# Side-chain preferences of a nanobody interface with a DUF6894 protein

The target is a DUF6894 domain-containing protein from Methylobacterium, and the sequence used may be one domain of it. Its site combines a helical face, running from Lys32 to Asp43 with Leu45 just beyond, and a region of strands and loops that includes Ile6, Leu8, Asp10, Ile15, Phe21 and Tyr53.

Target sequence: MPRYFIDLHDGSQPIHDEVGFDLPDLPAARAKVTRIMSAIARDMLPDVERQDYVACVRDGVGKVVYRARLSLAAEMVE

Starting nanobody: QVQLVESGGGLVQAEGSLRLSCLVSGDTHLVLFIGWYRQAPGKQREFVARISFSGTLNYADSVRGRFTISKDNSKKTLYLQMGSLQPEDTAVYYCRLVIDEVYWGQGTQVTVSS

A model of the two together, with the target as the first chain:
């Protein structure tokens, strides 16, 4: 089973995934990133006006093969 | 499989202090958020504090300045240091961990008497 590594960024200290996930193919790795981004979106706090998250998938030889960005910009209108 | 076990709850007088612990076991590769929520009787569960994967700390306005969240990765334990406790802090306190799924502990009761 191939191994994929998922690095995360939120504009401060990034996480570099040194452990990885055993996933059958790239579509499975993309689905895992989607679940991660969905979990982040669910937990976004109401008082934060701008949030940006980036996930990068690396394959077993270290090549970035997929990237996703989740961005929220929000403001009070008065 | 992830398990969360809270401890440290109890009865305390107003203005008192209490420290909650949450022991984390299981596969915890890539934790997105870990934190504390609470639920008073008849109310919705509400956010208290959390730590993100990047180390960012967030607190609910109602506890900022009185509560401190921290973790000890070597002991796989999340802490909530609660100070200046008031009767309105009375609730069941839950540990919450997010990977790509959400995990909850069973909760620990905190009761603040006046």
């Amino acid at each position: 089973m191939p191994r994929y590594f998922i690095d995360l960024h939120d504009g401060s200290q990034p996480i570099h995934d040194e452990v990885g996930f055993d996933l059958p193919d790239l579509p499975a790795a993309r689905a895992k990133v989607t679940r991660i981004m969905s979990a982040i979106a669910r937990d976004m706090l109401p008082d934060v006006e701008r949030q940006d998250y980036v996930a990068c998938v690396r394959d077993g030889v270290g090549k970035v093969v997929y990237r996703a960005r989740l961005s929220l910009a929000a403001e009070m209108v008065e | 499989q992830v398990q969360l076990v809270e401890s440290g709850g109890g009865l305390v007088q107003a203005e008192g202090s209490l420290r909650l612990s949450c022991l984390v076991s299981g596969d915890t590769h890539l934790v997105l958020f870990i934190g504390w929520y609470r639920q008073a009787p008849g109310k919705q569960r509400e956010f208290v504090a959390r730590i993100s994967f990047s180390g960012t700390l967030n607190y609910a306005d109602s506890v900022r300045g009185r509560f401190t969240i921290s973790k000890d990765n070597s002991k796989k334990t999340l802490y909530l240091q609660m100070g200046s406790l008031q009767p309105e802090d009375t609730a069941v306190y839950y540990c919450r961990l997010v990977i790509d799924e959400v995990y909850w502990g069973q909760g620990t009761q905190v009761t603040v008497s006046s």

Residues are numbered sequentially along each chain, not by an antibody scheme. All structures and effects on binding described here are computational predictions, not measurements. Each design is made from, and compared with, the best so far, called the working design. Replacements always refer to the binder.

## The helical face and the Asp10 loop

The first design carries L32V/S52V/S54T. Binder Leu32 rests on target Ile36 and Ile40, Ser52 grazes target Asp10, and Ser54 hydrogen-bonds to Asp10 and Ser12. Predicted affinity is lower. Val32 reaches only Ile40, Val52 has no stable contact, and Thr54 lies against Asp10 and Gln13 without either hydrogen bond. Lost packing or lost polar contacts could be responsible.

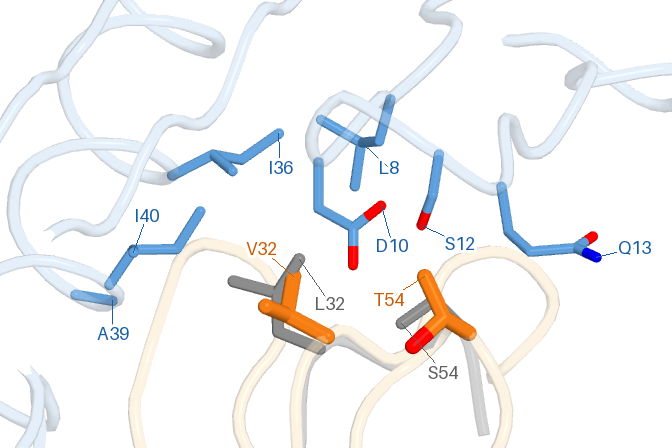
L32V and S54T near target Asp10, Ser12, Ile36 and Ile40, with old side chains in gray, new ones in orange and target residues in blue. Dashes in these pictures mark polar contacts in a single prediction; the description keeps to bonds found in a majority of the models.

In N58F/R96K/D100S, the residues replaced all face the helical side: Asn58 contacts target Leu45, Arg96 pairs with Asp43, and Asp100 forms salt bridges to Lys32 and Arg35. The calculation disfavors the set. Phe58 and Lys96 keep those contacts, but Ser100 makes only a hydrogen bond to Lys32. Removing a negative charge from beside two basic residues is the likeliest cost, although it is not isolated.

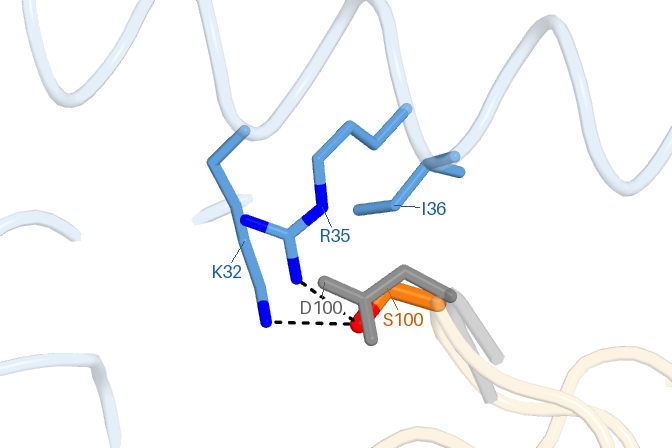
D100S beside target Lys32, Arg35 and Ile36.

L32T/I99L/V102I alters the leucine on target Ile36 and Ile40, along with two CDR3 residues that only brush Ala39 and Arg42. This design is expected to be a weaker binder. Ile102 now packs against Arg42 and Leu99 remains marginal, while Thr32 loses Ile36. A hydroxyl may be poorly suited to this nonpolar patch.

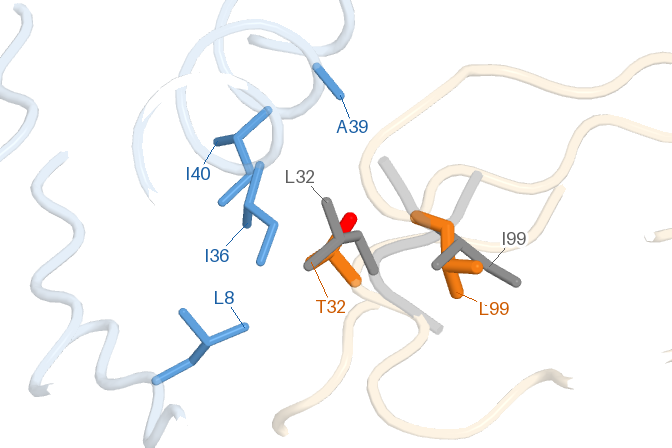
L32T and I99L with target Leu8, Ile36, Ala39 and Ile40.

L32V alone shortens the same side chain over target Ile36 and Ile40. It is predicted to be neutral, and leucine stays. Valine again touches only Ile40, so the Ile36 contact appears dispensable. The first design's deficit therefore probably involves its CDR2 replacements.

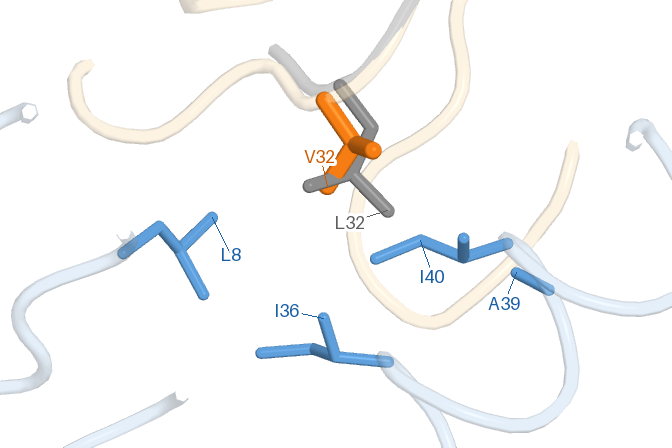
L32V with target Leu8, Ile36, Ala39 and Ile40.

S54Q/V98T replaces the serine bonded to target Asp10 and Ser12 and a valine that skims Ala39 and Asp43. The pair is expected to hurt. Gln54 bonds to Ser12 and the Gln13 backbone, and Thr98 to Asp43, but the hydrogen bond to Asp10 disappears, as does the packing of binder Leu30 on target Ile15. New hydrogen bonds need not pay off, since polar groups must give up water to form them.

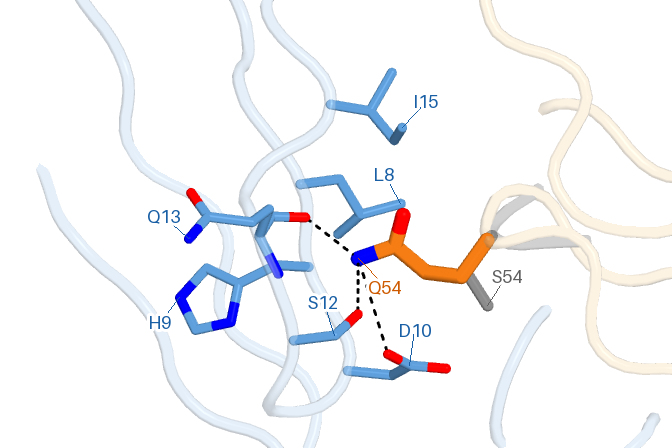
S54Q among target Asp10, Ser12, Gln13 and Ile15.

## The Phe21 pocket and the region around Asp43

L30Y/T56N/E101D follows. Binder Leu30 sits against target Leu8, Ile15 and Phe21, Thr56 lies at the edge of Asp10, and Glu101 has no lasting contact. Predicted affinity is higher, and this becomes the working design. Tyr30 spans Ile6, Ile15, Asp17, Phe21 and Ile36 and hydrogen-bonds to the Ile6 backbone, although binder His29 loses its bond to Asp17. Asn56 and Asp101 add no contacts, which points to better filling of the pocket by tyrosine without proving it.

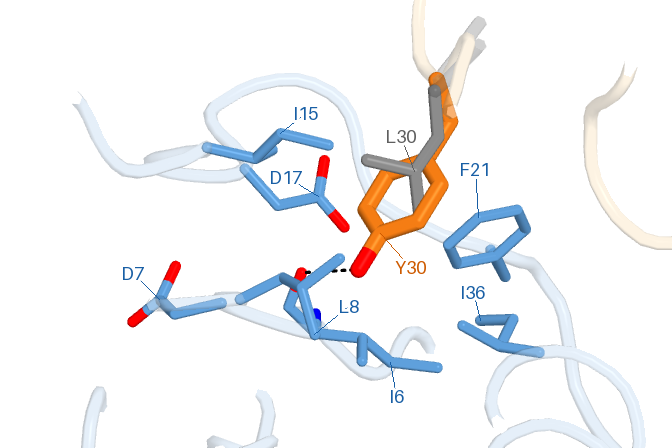
L30Y with target Ile6, Leu8, Ile15, Asp17, Phe21 and Ile36.

R50W replaces an arginine that donates a hydrogen bond to the backbone of target Asp43 and lies along Leu45. It is predicted to be strongly deleterious. Tryptophan keeps only the Leu45 contact. A rigid, neutral ring probably cannot stand in for a long cationic donor beside this acidic residue.

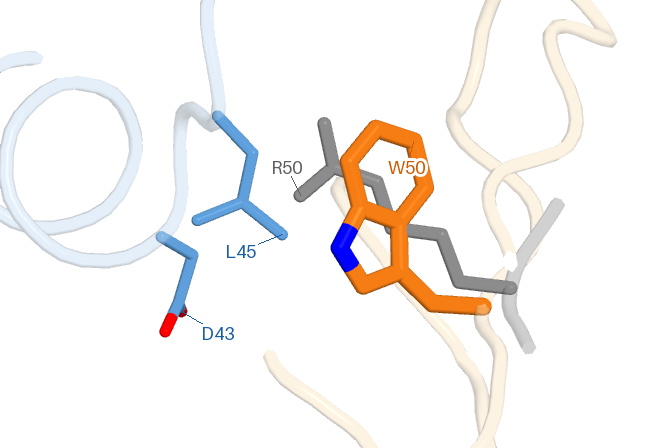
R50W beside target Asp43 and Leu45.

F33Y/V102T adds a hydroxyl at two positions, where Phe33 packs on target Asp43 and Val102 just reaches Arg42. The calculation favors the pair, and both are carried forward. Tyr33 retains the Asp43 contact and Thr102 hydrogen-bonds to Arg42. More polar side chains plausibly suit these charged neighbors, but their contributions cannot be separated here.

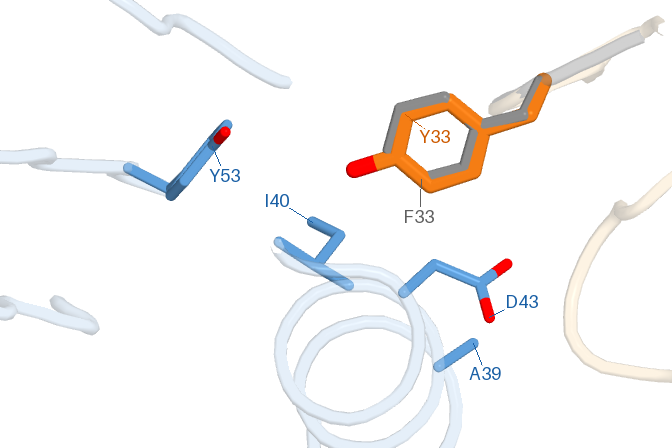
F33Y with target Ala39, Ile40, Asp43 and Tyr53.

Y30V/V31T changes the tyrosine in the target's Phe21 pocket and an adjacent valine that grazes Ile15. Predicted affinity is far lower. No reliable binding pose emerges, so new contacts cannot be assigned. Valine is presumably too short to fill the pocket, though Thr31 may share the blame.

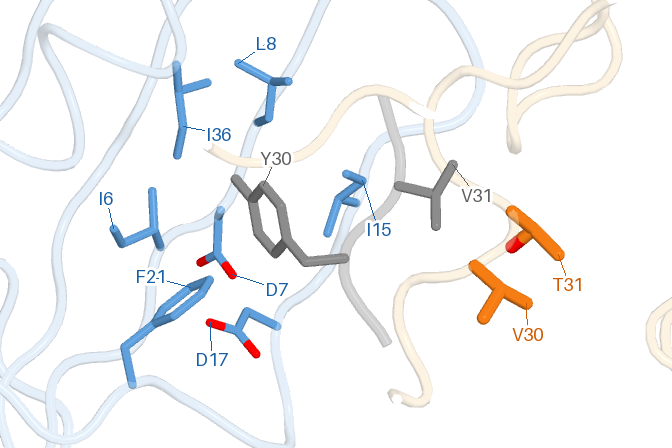
Y30V and V31T, laid onto the earlier design's pose, with target Ile6, Ile15, Phe21 and Ile36.

T102S removes a methyl group from the threonine bonded to target Arg42. The prediction is essentially unchanged, and threonine is kept. Serine makes only a glancing contact, suggesting that this hydrogen bond is worth little and may not explain the gain from F33Y/V102T.

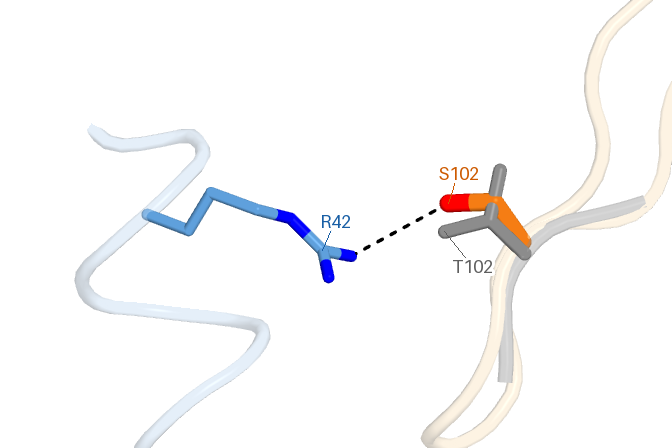
T102S beside target Arg42.

Y30L returns the starting residue in place of the ring that stretches from target Ile6 to Ile36. The result is expected to be a weaker binder. Leucine touches Ile6, Leu8 and Phe21 but gives up Ile15, Asp17, Ile36 and the backbone hydrogen bond, and the restored bond from binder His29 to Asp17 does not compensate. This single reversal supports crediting Tyr30 with the earlier gain.

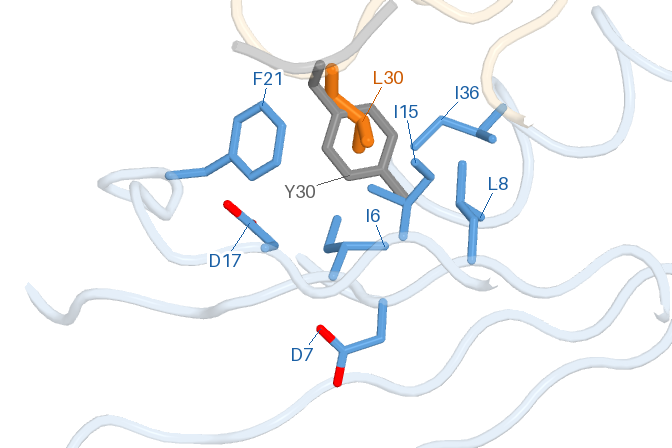
Y30L with target Ile6, Leu8, Ile15, Phe21 and Ile36.

R50F/V98W places aromatic rings where Arg50 engages target Asp43 and Leu45 and where Val98 brushes Ala39, Arg42 and Asp43. The calculation strongly disfavors it. Phe50 lies on Asp43 and Met44 without the backbone bond, Trp98 meets Arg35, Ile36 and Ala39, and binder Phe47 and Asn58 both leave Leu45. The added bulk appears to shift the interface, and losing Arg50 may again be costly.

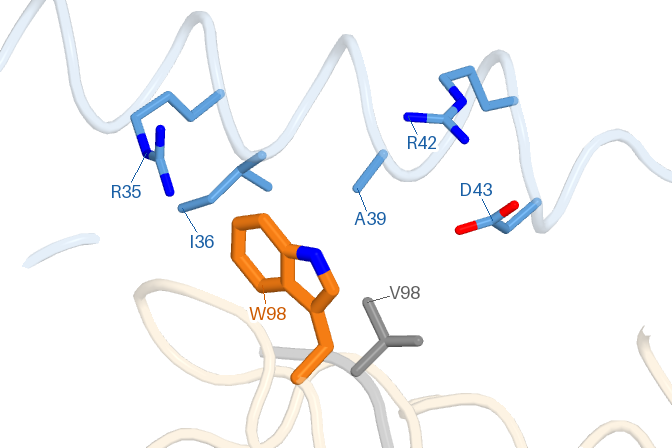
V98W against target Arg35, Ile36 and Ala39.

## The Asp10 loop and the CDR3 edge

S54Y enlarges a serine that, in the working design, hydrogen-bonds to target Asp10 and touches Gln13. It is expected to hurt greatly. Tyrosine contacts both residues but lacks the hydrogen bond, and the neighboring binder Phe53 loses Asp10 and Pro14. The ring probably crowds a loop better served by a small donor.

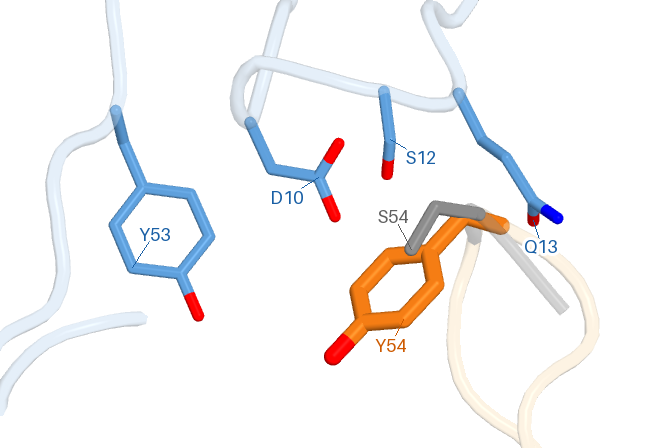
S54Y with target Asp10, Ser12, Gln13 and Tyr53.

S54G/R96T trims that serine from target Asp10 and Gln13 and replaces the arginine that pairs with Asp43 close to the like-charged Arg42. Predicted affinity is lower. Gly54 scarcely reaches the loop, and Thr96 has no persistent contact. Any relief of repulsion from Arg42 seems outweighed by the lost hydrogen bond, the lost salt bridge, or both.

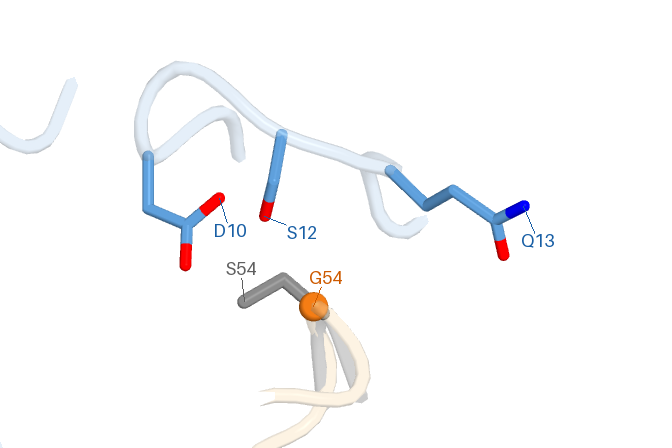
S54G near target Asp10, Ser12 and Gln13.

I99T changes a CDR3 isoleucine that makes no stable contact with the target. It is predicted to be beneficial and joins the working design. Threonine only grazes Ala39, so the contacts do not explain the gain. An effect on the loop's conformation or solvation is possible.

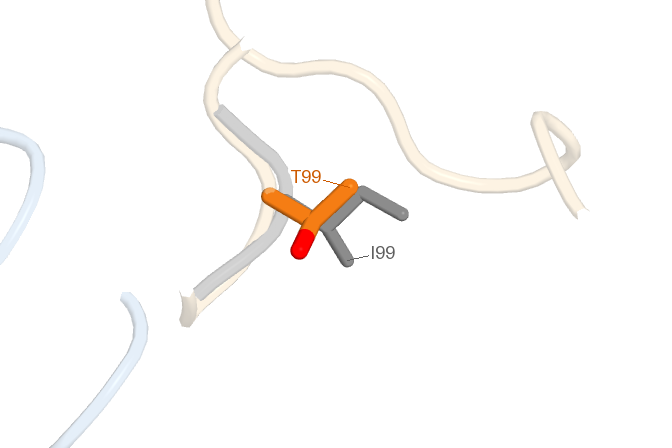
I99T, with no target residue close enough to be drawn.

## Aromatic packing by CDR1 and CDR2

Y33A/F53V/S54F involves three interface residues. Binder Tyr33 lies on target Asp43, binder Phe53 contacts target Leu8, Asp10, Pro14, Ile15 and Tyr53, and Ser54 bonds to Asp10 and Ser12. This is expected to be a much weaker binder. Phe54 takes over most of the old ring's contacts, but the serine's hydrogen bonds are gone. Val53 keeps only Ile15, Ala33 hardly reaches Asp43, and binder Arg50 loses its hold on Asp43 and Leu45. Moving the ring by one position seems not to make up for these losses.

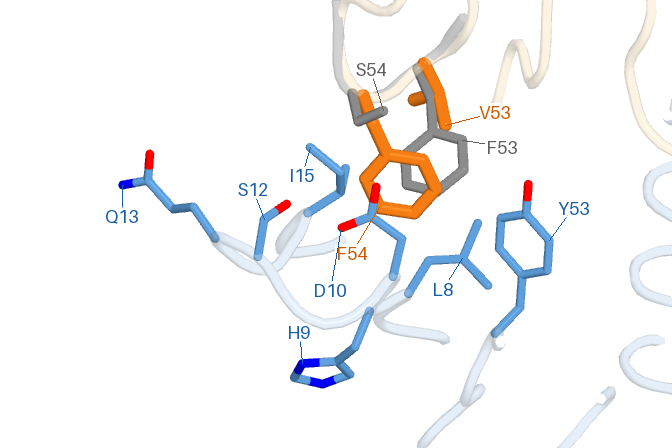
S54F and F53V with target Leu8, Asp10, Ser12, Ile15 and Tyr53.

Y30R/N58S/D100E replaces the pocket tyrosine, the asparagine on target Leu45 and the aspartate paired with Lys32 and Arg35. The combination is predicted to be deleterious. Glu100 preserves both salt bridges, whereas Ser58 nearly loses Leu45. Arg30 keeps the Ile6 backbone bond and pairs with Asp17 but no longer packs on Ile6, Ile15 or Ile36. A charge in this largely nonpolar pocket is a plausible cause, alongside the shorter residue at 58.

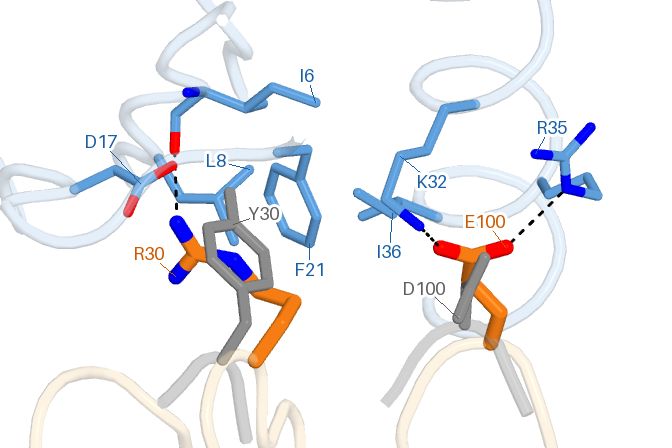
Y30R and D100E with target Ile6, Asp17, Phe21, Lys32 and Arg35.

L32F enlarges the leucine that now rests on target Ile36. Predicted affinity falls sharply. Phenylalanine reaches Leu8, Ile15, Ile36 and Ile40, while binder Thr102 loses its bond to Arg42. Despite its wider contacts, the ring may overfill a space where leucine and valine both fit.

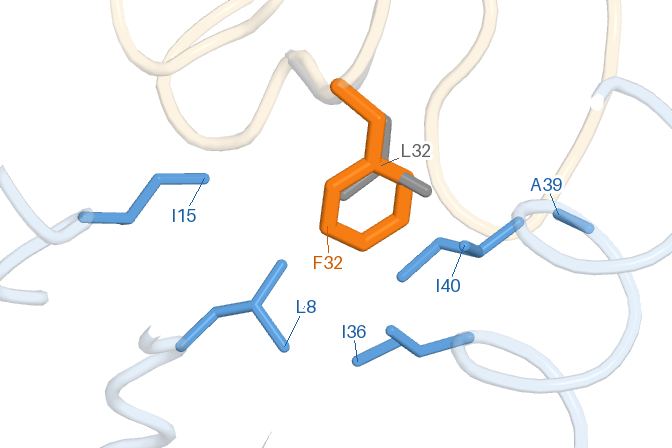
L32F among target Leu8, Ile15, Ile36 and Ile40.

Y30F removes the hydroxyl from the pocket tyrosine, which hydrogen-bonds to the backbone of target Ile6. It is predicted to be neutral, and tyrosine is retained. Phenylalanine loses that bond and the Asp17 contact but still packs on Ile6, Ile15, Phe21 and Ile36. Taken with leucine, valine and arginine here, this suggests that the ring matters more than the hydrogen bond.

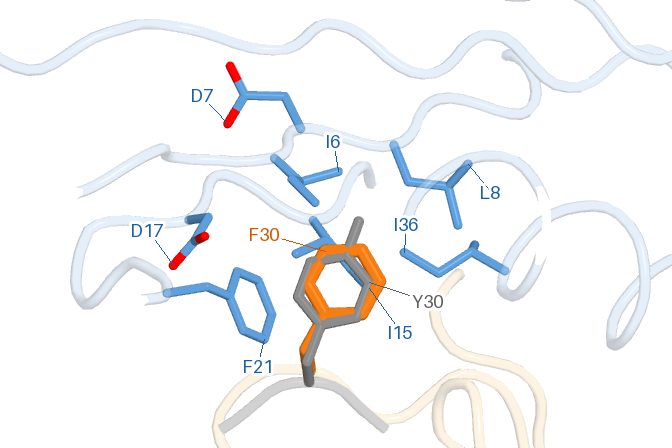
Y30F with target Ile6, Ile15, Phe21 and Ile36.

## What the target favors

The best design overall carries L30Y/F33Y/T56N/I99T/E101D/V102T. Its predicted affinity is far higher than that of the starting nanobody, and its interface is modelled with confidence.

Final nanobody: QVQLVESGGGLVQAEGSLRLSCLVSGDTHYVLYIGWYRQAPGKQREFVARISFSGNLNYADSVRGRFTISKDNSKKTLYLQMGSLQPEDTAVYYCRLVTDDTYWGQGTQVTVSS

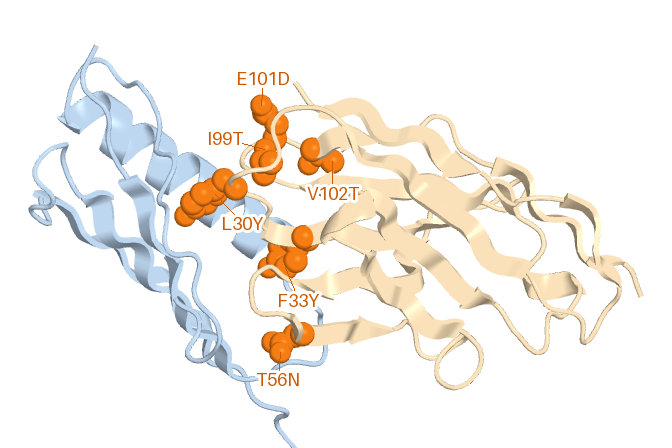
The final complex, with the target in pale blue, the binder in pale orange and side chains that differ from the start as orange spheres.

The predictions favor tyrosine or phenylalanine at binder position 30, filling the pocket of target Ile6, Ile15, Phe21 and Ile36, and leucine or valine at position 32 against the helix. They favor Arg50 beside the Asp43 backbone and Leu45, and serine at 54 as a small donor to the Asp10 loop.

On less direct evidence, since these positions changed only in combination, they favor aromatic residues at 33 and 53, a positive charge at 96 for target Asp43, and a negative charge at 100 for target Lys32 and Arg35. At the edge, threonine is preferred to isoleucine at 99, and threonine or serine serves at 102.

The calculation most clearly disfavors aromatic bulk at positions 32, 50 and 54, and designs lacking the ring at 30 also fare worse. Extra contacts are not enough for a predicted gain when a side chain's size or polarity is mismatched to its site.